User: A histidine sits near the C-terminus of this HEPN domain-containing protein from Curtobacterium, just before an aspartate, an arginine and the closing isoleucine. I have an antibody Fv to go with it.

Target: MYVESTSHADWKAAGANAVLGGIAASDAICGALLGHHHLGEDHAAARRLLDQACAPDTRPGQHFKRLTDEKTHFQYSSSRVTQEKTRTLVTALERLVSTLHDRI

Starting Fv: VH: EVKLVESGGGLVKPGGSLKLSCTASGITLSQYHMSWVRQIPEKRLEWVASIAANSNIYYPDSVKGRFTISRDNVRNILYLQMSSLRSEDTALYYCARLRTHGYWGQGTLVTVSS VL: DIVMTQAAFSNPVTLGTSASISCRSTKSLPKFYGIIYLYWYLQKPGQSPQLLIYQATKRASGVPDRFSSSGSGTDFTLRISRVEAEDVGVYYCAQTATTSPTFGGGTKLEIK

Modelled complex:
């Protein structure tokens, strides 16, 4: 897995992919449970919809927030990221993917 | 906290019908991929039906056309309608949430015998 | 369908020693974002299956750390260190990677 590499470029790729995957997983969860998902770039609004879909469980929303808070940082070409932060994002993605799998 | 309780099992003649119920507490069934799994005592576990949160439904070929899974979202009950029952359908039937932490009920016994 | 195969009996073990239980699938389990949807259950006599391991390597809540699981592709192993009398029962592997979940035939843990 790229997150276990010693390469900064691999860490950046793994984290960026985790963010994109997390948004897609959140949209799929909301689609399955509510019949729609948040449109646009307002991640706080998207998280609120995910919390509504999974209520009373707010853990998927927490994982989504961890991912979306780092979107710009992992996607900006000159930014530096750490292996530890990248692992946090991959774990959050795994938790969201697990949530989706438990539903559909 | 999650509790799944099956009911509706019993003795039925071949060709007969039976409807199983699974009442749930601690989870909202409509939010999850839910399944029925059966087991002849001390033998193989066999999946027989699933319903996803988006209402997609899946069956193995062995029961397709004879078994129908459904749920009542208001009452939080999962059902298995079984028809054209055969002796090989004799088993303990479990309601289960297989796709994360593997919650299982205690099962309800269905016996198909002359 | 993905067939899951287990031997019907483990090698008998002495209490306090280690046991290993193998599970083989007929093809590699599909992955989603690196997650392998392989599960291990224990069924004690007269009880419903109890989850031990989910997603190939993760222990379920309340499961002691003497239970561990490894493997990938088609070969998976549950390892039980320091076997106790309460570990007696039938161990099943299962996959939920597809819409047609399948279970191994079960492996009975025997104590000498």
């Amino acid at each position: 897995m790229y997150v276990e590499s010693t390469s900064h470029a691999d860490w950046k790729a793994a984290g960026a992919n985790a963010v994109l995957g997390g948004i897609a997983a959140s949209d799929a969860i909301c689609g399955a449970l509510l019949g729609h998902h948040h449109l646009g770039e307002d991640h706080a609004a998207a998280r609120r919809l995910l919390d509504q879909a999974c209520a009373p469980d707010t853990r998927p929303g927490q994982h989504f927030k961890r991912l979306t808070d780092e979107k710009t940082h992992f996607q900006y070409s000159s930014s530096r990221v750490t292996q530890e932060k990248t692992r946090t994002l991959v774990t959050a993605l795994e938790r969201l993917v697990s949530t989706l799998h438990d539903r559909i | 906290e999650v509790k799944l309780v099956e009911s509706g099992g019993g003795l039925v003649k071949p060709g007969g019908s039976l409807k199983l119920s699974c009442t749930a507490s601690g989870i909202t069934l409509s939010q999850y991929h839910m399944s029925w799994v059966r087991q002849i005592p001390e033998k193989r576990l066999e999946w027989v039906a699933s319903i996803a949160a988006n209402s997609n439904i899946y069956y193995p070929d062995s029961v397709k056309g004879r078994f129908t899974i459904s749920r009542d979202n208001v009452r939080n009950i999962l059902y298995l309608q079984m028809s054209s029952l055969r002796s090989e359908d004799t088993a303990l039937y479990y309601c289960a949430r297989l796709r994360t932490h593997g919650y299982w009920g205690q099962g309800t016994l269905v016996t198909v015998s002359s | 369908d993905i067939v899951m195969t287990q031997a019907a009996f483990s090698n008998p073990v002495t209490l306090g020693t280690s046991a290993s239980i193998s599970c083989r699938s007929t093809k590699s389990l599909p992955k989603f974002y690196g997650i392998i949807y392989l599960y291990w259950y224990l069924q004690k006599p007269g009880q419903s299956p109890q989850l031990l391991i989910y997603q190939a390597t993760k222990r379920a809540s309340g499961v002691p750390d003497r239970f561990s699981s490894s493997g990938s592709g088609t070969d998976f192993t549950l390892r039980i260190s320091r076997v106790e009398a309460e570990d007696v029962g039938v161990y099943y592997c299962a996959q939920t990677a597809t819409t047609s979940p399948t279970f191994g035939g079960g492996t009975k843990l025997e104590i000498k």

How should I read its mutants?

Model: Structures and outcomes alike come from a prediction model, not from measurement. H: and L: mark the heavy and light chains, each numbered sequentially, and unprefixed residues are the target's. The parent is the best design so far.

User: Take H:Y32A/H:R99K/H:T100P/L:Y39A. All three heavy residues touch D102, H:R99 hydrogen-bonds to the H101 and I104 backbone, and L:Y39 grazes H101. How does the mutant compare with the parent?

Model: It is predicted to bind far worse, with no reliable pose. Disturbing so much around H101 and D102 may be responsible, but no single mutation can be blamed.

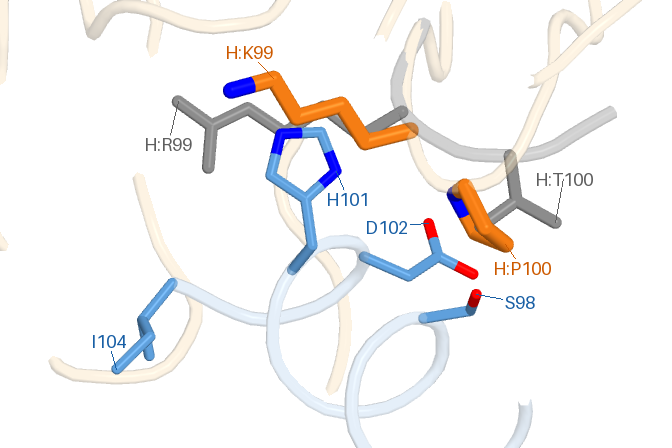
H:R99K/H:T100P overlaid on the parent's pose near H101, D102 and I104, with old side chains gray, new ones orange and target residues blue. Dashes in these pictures mark polar contacts in a single prediction; the text follows the consensus of the predictions, so the two can differ.

User: Is H:Q31W/H:Y32W/H:H33R/H:R99T tighter or looser? H:Q31 hydrogen-bonds to A55 and R103, H:Y32 rests against D102 and R103, and H:H33 pairs with their backbone.

Model: Tighter, by prediction, so it becomes the parent. H:W31 lies against P56 and D57, and H:W32 covers D102 and R103. H:R33 keeps the pairing and adds a bond to the I104 backbone, while H:T99 hydrogen-bonds to D102. Broad rings and a positive charge near the target's terminal carboxylate plausibly share the credit.

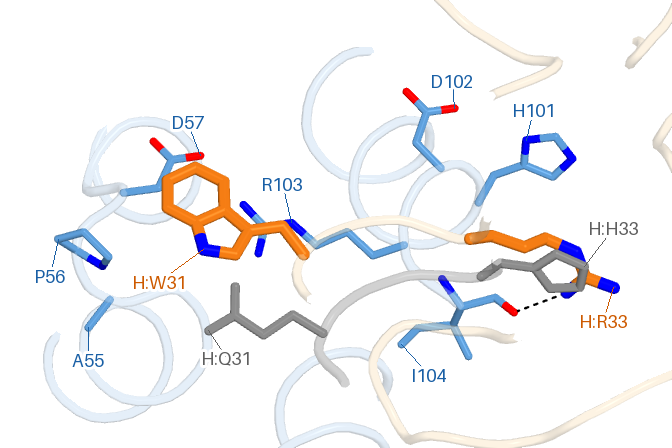
H:H33R/H:Q31W beside P56, D57 and H101 through I104.

User: Say what H:W31E/H:R33Y/L:P30V/L:Y37F does. Besides those two heavy contacts, it alters L:Y37, which leans on H101, and L:P30, which has no lasting partner.

Model: It greatly loosens the predicted interaction, and no dependable pose emerges. Trading away a positive charge while adding a negative one may suit this acidic patch poorly.

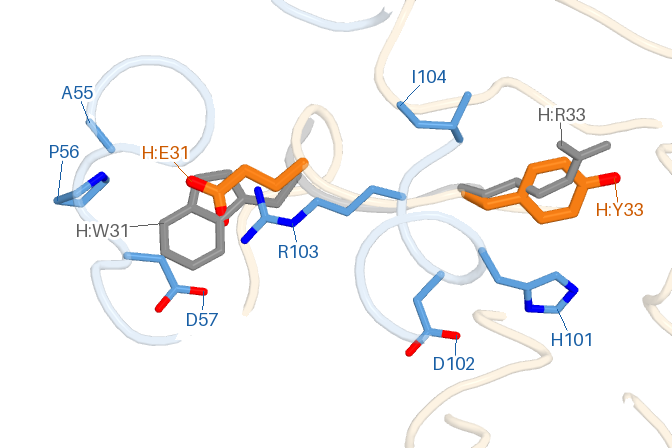
H:R33Y/H:W31E overlaid on the parent's pose near P56, D57 and D102 through I104.

User: Would H:T99G/L:Y37F hurt the grip? Both old residues touch H101, and H:T99 bonds to D102.

Model: No, it is expected to improve it, and both mutations carry forward. H:G99 only brushes D102, L:F37 still meets H101, and H:W31 trades its D57 contact for a backbone bond to R103. Neither lost hydroxyl seems essential, and glycine may let the loop settle.

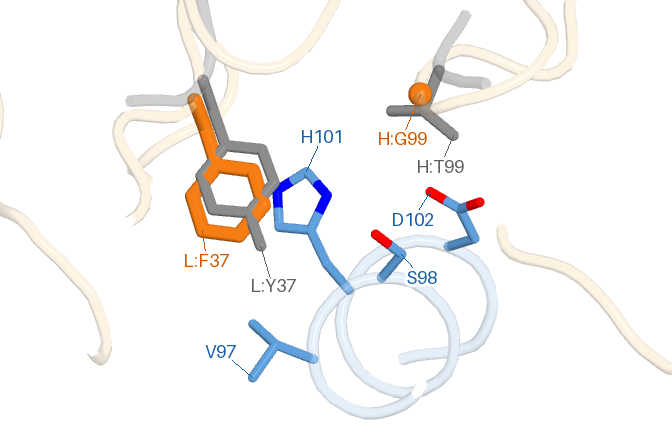
L:Y37F/H:T99G beside V97, S98, H101 and D102.

User: Suppose I introduce L:F37L/L:Y54R, replacing that ring against H101 and a framework tyrosine that grazes R95. What happens to binding?

Model: Predicted binding stays about put, and the parent stays. L:L37 still touches H101, L:R54 sits near the like-charged R95, and L:T96 loses its bonds to H101. H:N54 gains a bond to the A32 backbone, which may compensate.

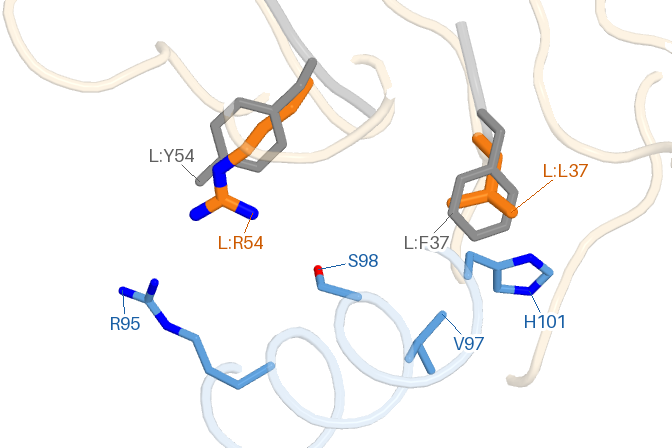
L:F37L/L:Y54R beside R95, V97 and H101.

User: Label H:W31E/H:W32Y/H:R33Y/L:S100P as gain, loss or neutral. The heavy trio holds P56 and D102 through I104, while L:S100 has no regular contact.

Model: A large predicted loss, without a trustworthy pose. Rewriting the CDR-H1 stretch that cradles the target's tail is the likely cause.

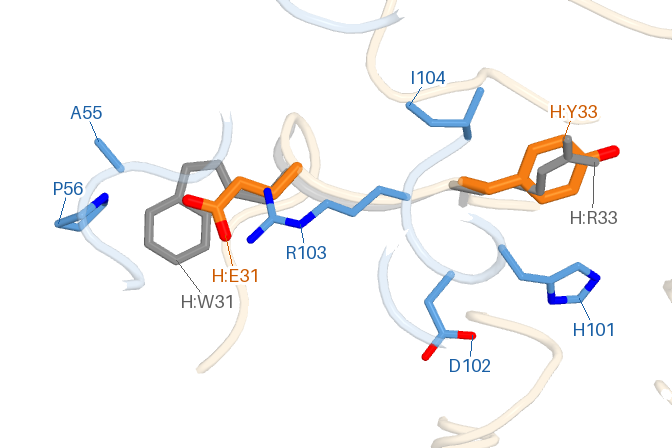
H:R33Y/H:W31E overlaid on the parent's pose near P56 and D102 through I104.

User: How does H:R33Y/H:G99A compare with the parent? The arginine bonds to the backbone of D102, R103 and I104, and the glycine skims D102.

Model: It is modelled to bind far worse. H:Y33 lies against R103 and I104 but bonds only to D102, which H:A99 also touches. Ring contact may be a poor substitute for charge and hydrogen bonds, though the added methyl could matter too.

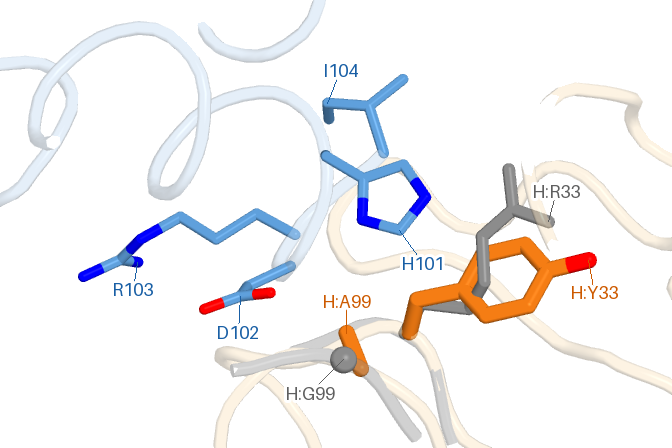
H:R33Y/H:G99A beside H101 through I104.

User: Is H:W32K/H:R33H tighter or looser? It replaces the ring over D102 and R103, and the arginine bonded to the tail.

Model: Much looser in the prediction, with no settled pose. The starting Fv docks with H:H33, so histidine is not excluded in itself. Lysine may cover the site poorly and repel R103.

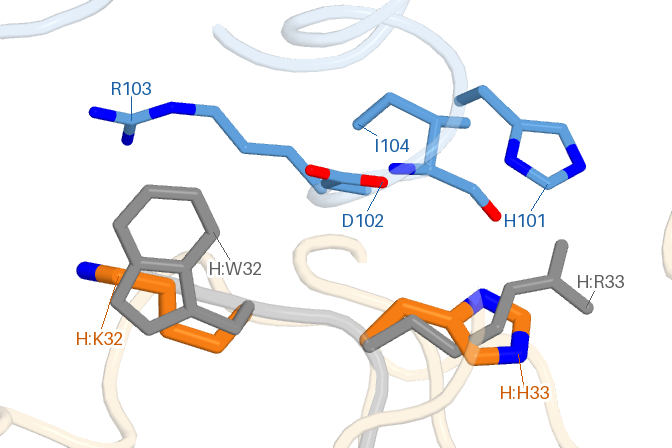
H:R33H/H:W32K overlaid on the parent's pose near H101 through I104.

User: Say what H:R33Y/H:G99R does, exchanging the tail-binding arginine and the glycine beside D102.

Model: It sharply loosens the computed interaction, leaving no credible pose. Restoring the original H:R99 apparently cannot make up for tyrosine at H:33.

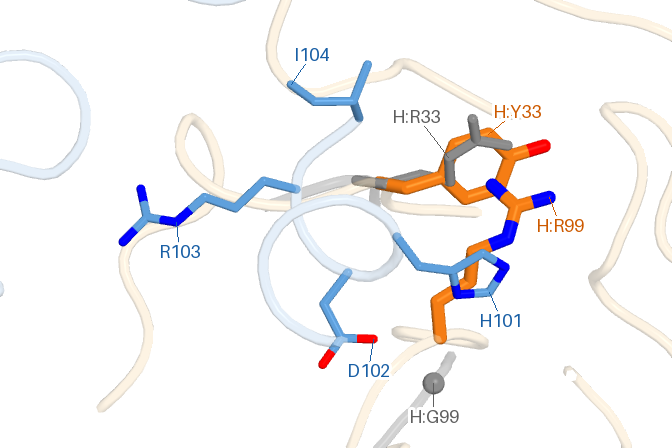
H:R33Y/H:G99R overlaid on the parent's pose near H101 through I104.

User: Would H:A52R/H:N54F/H:L98Y/L:Q55M hurt the grip? H:A52 touches I104, H:N54 grazes A32, L33 and I104, H:L98 skims D102, and L:Q55 hydrogen-bonds to S98.

Model: No, predicted binding holds roughly steady, and the parent remains. H:R52 takes over the I104 bond from H:R33, H:F54 meets A32, H:Y98 still skims D102, and L:M55 lies along E94, V97 and S98. Backbone bonds to R103 disappear while CDR-L1 gains contacts, so the changes may cancel.

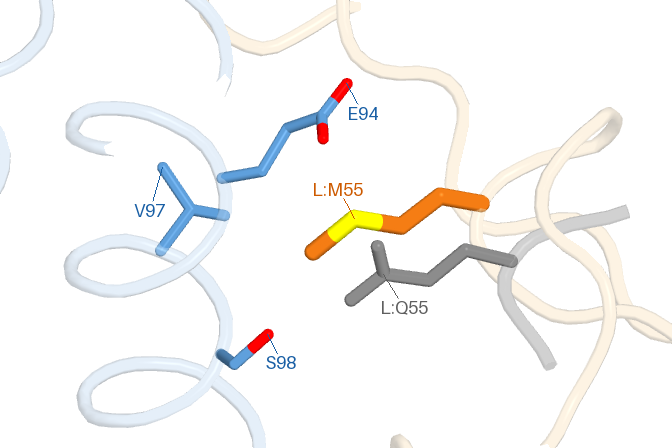
L:Q55M beside E94, V97 and S98.

User: What happens to binding with H:R33G/L:Y33V? The arginine holds the tail, and the tyrosine rests against G21 and L93.

Model: Expected binding decreases steeply. L:V33 keeps both neighbours, but H:G33 retains only the D102 backbone pairing. The looser hold on the tail is a likely cause, though the smaller light-chain residue may contribute.

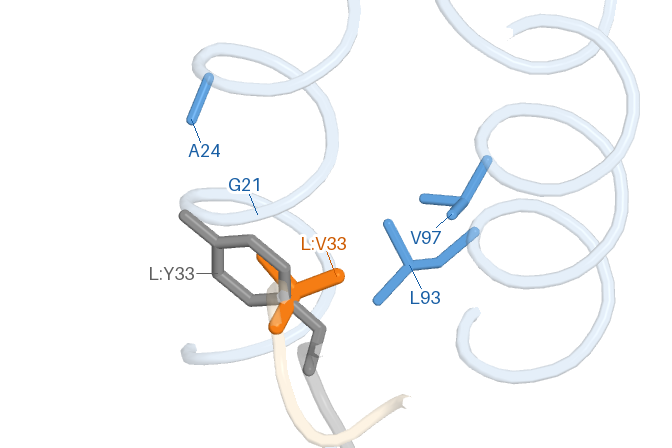
L:Y33V beside G21, A24, L93 and V97.

User: Label H:N54T/L:Y33D as gain, loss or neutral. The asparagine lightly meets A32, L33 and I104, and the tyrosine covers G21 and L93.

Model: A large computed loss. H:T54 touches A32 and I104, and L:D33 sits against G21, L93 and V97. Burying a carboxylate on that nonpolar surface is probably costly, and H:W31 and H:R33 also lose backbone bonds to R103.

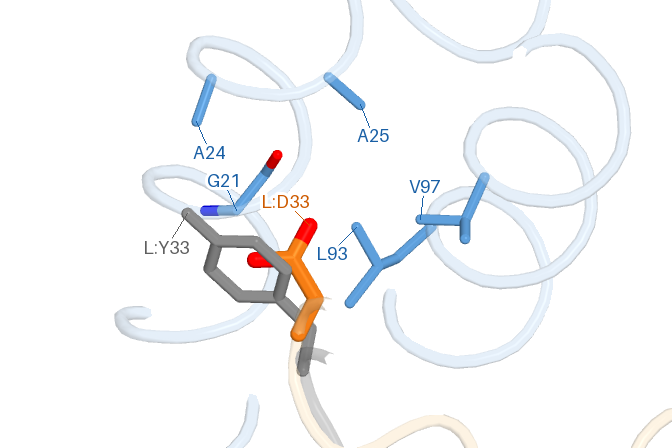
L:Y33D beside G21, A24, L93 and V97.

User: How does H:W31E/H:W32Y compare with the parent? One tryptophan meets P56 and bonds to R103 through its backbone, and the other covers D102 and R103.

Model: It is predicted to bind worse. H:E31 keeps the backbone bond but loses P56, and H:Y32 only brushes its partners, suggesting that ring area matters. The drop is milder than when H:R33Y/L:S100P accompanies this pair.

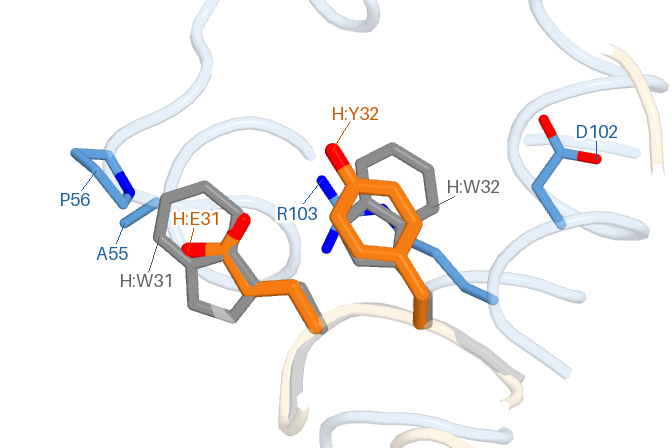
H:W31E/H:W32Y beside P56, D102 and R103.

User: Is H:W32R/H:T100V/L:Y33Q/L:K58G tighter or looser? H:W32 covers D102 and R103, and L:Y33 meets G21 and L93. In this parent, H:T100 hydrogen-bonds to D102 and L:K58 forms a salt bridge with E94.

Model: Far looser, by prediction, with no convincing pose. Two rings and a charge pair vanish together, so their separate costs are unknown.

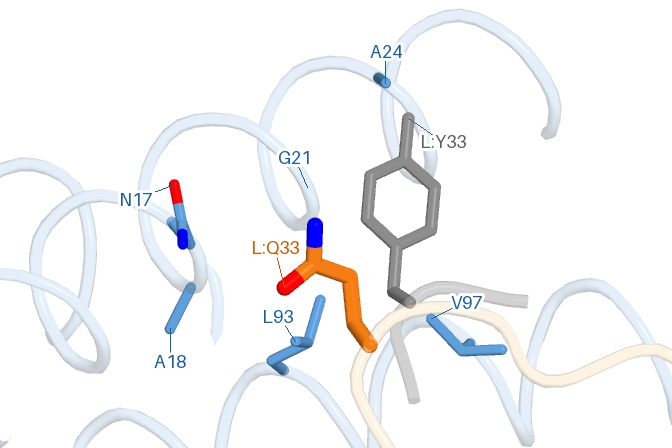
L:Y33Q overlaid on the parent's pose near N17, G21, L93 and V97.

User: Say what H:N54V/L:Q55H does. The asparagine grazes A32, L33 and I104, and the glutamine bonds to S98.

Model: It loosens the modelled interaction. H:V54 fits against A32 and L33, but H:N54's light touch on I104 goes, and L:H55 merely brushes E94 and S98. Methionine also gives up the S98 bond, in a neutral mutant, but offers broader contact, so histidine may fall short by offering neither.

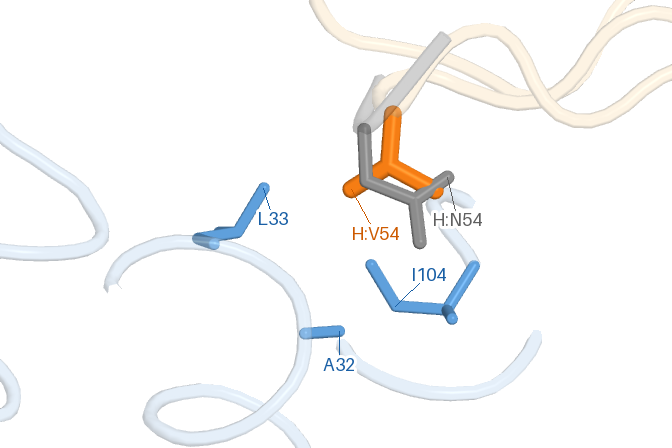
H:N54V beside A32, L33 and I104.

User: Would H:R33N/H:N54I hurt the grip? The arginine bonds to D102, R103 and I104, with the asparagine resting lightly near A32 and L33.

Model: Yes, it is expected to weaken binding greatly. H:I54 meets A32 and L33, while H:N33 keeps the D102 and I104 bonds but loses R103. A hydrogen bond to I104 seems insufficient without arginine's charge and reach, although isoleucine may share the blame.

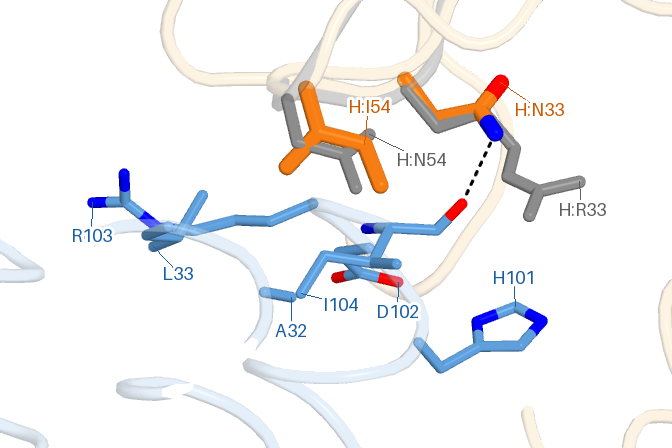
H:R33N/H:N54I beside A32, L33 and D102 through I104.

User: Suppose I introduce H:T100A/L:T96S. The heavy threonine bonds to D102 and the light one to H101, each through backbone and side chain. What happens to binding?

Model: Predicted binding increases, making this the parent. H:A100 keeps only the backbone bond, and L:S96 keeps both. L:F32 gains A24 and A25, and H:N54 gains A32, while L:Y33 leaves L93. Smaller side chains may allow closer seating, but similar gains appear in poorer mutants, so the contacts do not fully explain it.

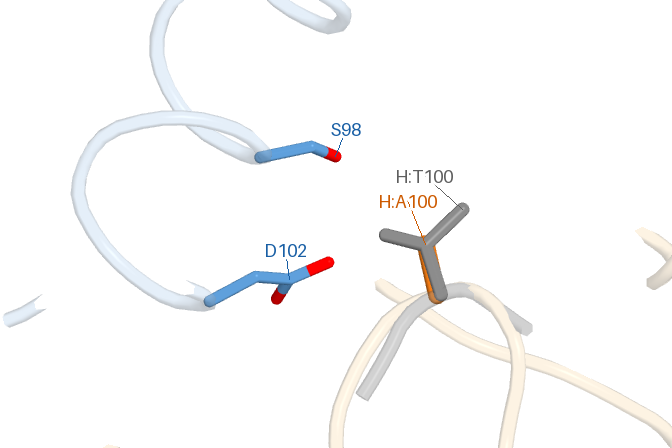
H:T100A beside S98 and D102.

User: Which design is best overall, and what does this target want?

Model: That mutant is best, with a confident modelled interface and far better predicted binding than the start. It carries H:Q31W/H:Y32W/H:H33R/H:R99G/H:T100A/L:Y37F/L:T96S.

Final Fv: VH: EVKLVESGGGLVKPGGSLKLSCTASGITLSWWRMSWVRQIPEKRLEWVASIAANSNIYYPDSVKGRFTISRDNVRNILYLQMSSLRSEDTALYYCARLGAHGYWGQGTLVTVSS VL: DIVMTQAAFSNPVTLGTSASISCRSTKSLPKFYGIIFLYWYLQKPGQSPQLLIYQATKRASGVPDRFSSSGSGTDFTLRISRVEAEDVGVYYCAQSATTSPTFGGGTKLEIK

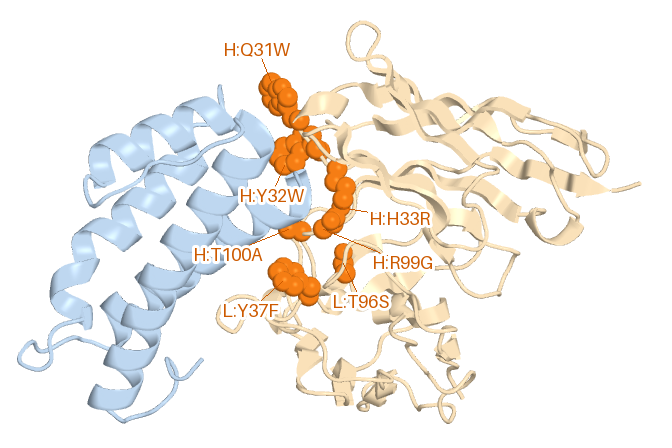
The final complex, with the target pale blue, the binder pale orange and side chains that differ from the start as orange spheres.

The predictions favor holding H101 through I104 with CDR-H1: tryptophans at H:31 and H:32 against P56, D102 and R103, and arginine at H:33, which finally pairs with the D102 and R103 backbone and bonds to H101. Small residues suit H:99 and H:100 beside D102. Around H101, they favor a nonpolar side chain at L:37, the tyrosine at L:39 and a small hydroxyl at L:96. Along the helices, the favored design lays L:F32 and L:Y33 over the surface around G21 and A24, with L:Q55 bonding to S98 and L:K58 pairing with E94.

They disfavor acids at H:31 or L:33, positive charges at H:32 and, most consistently, losing H:R33, since every mutant that replaces it fares far worse. Each mutation comes with others, so these preferences remain inferences.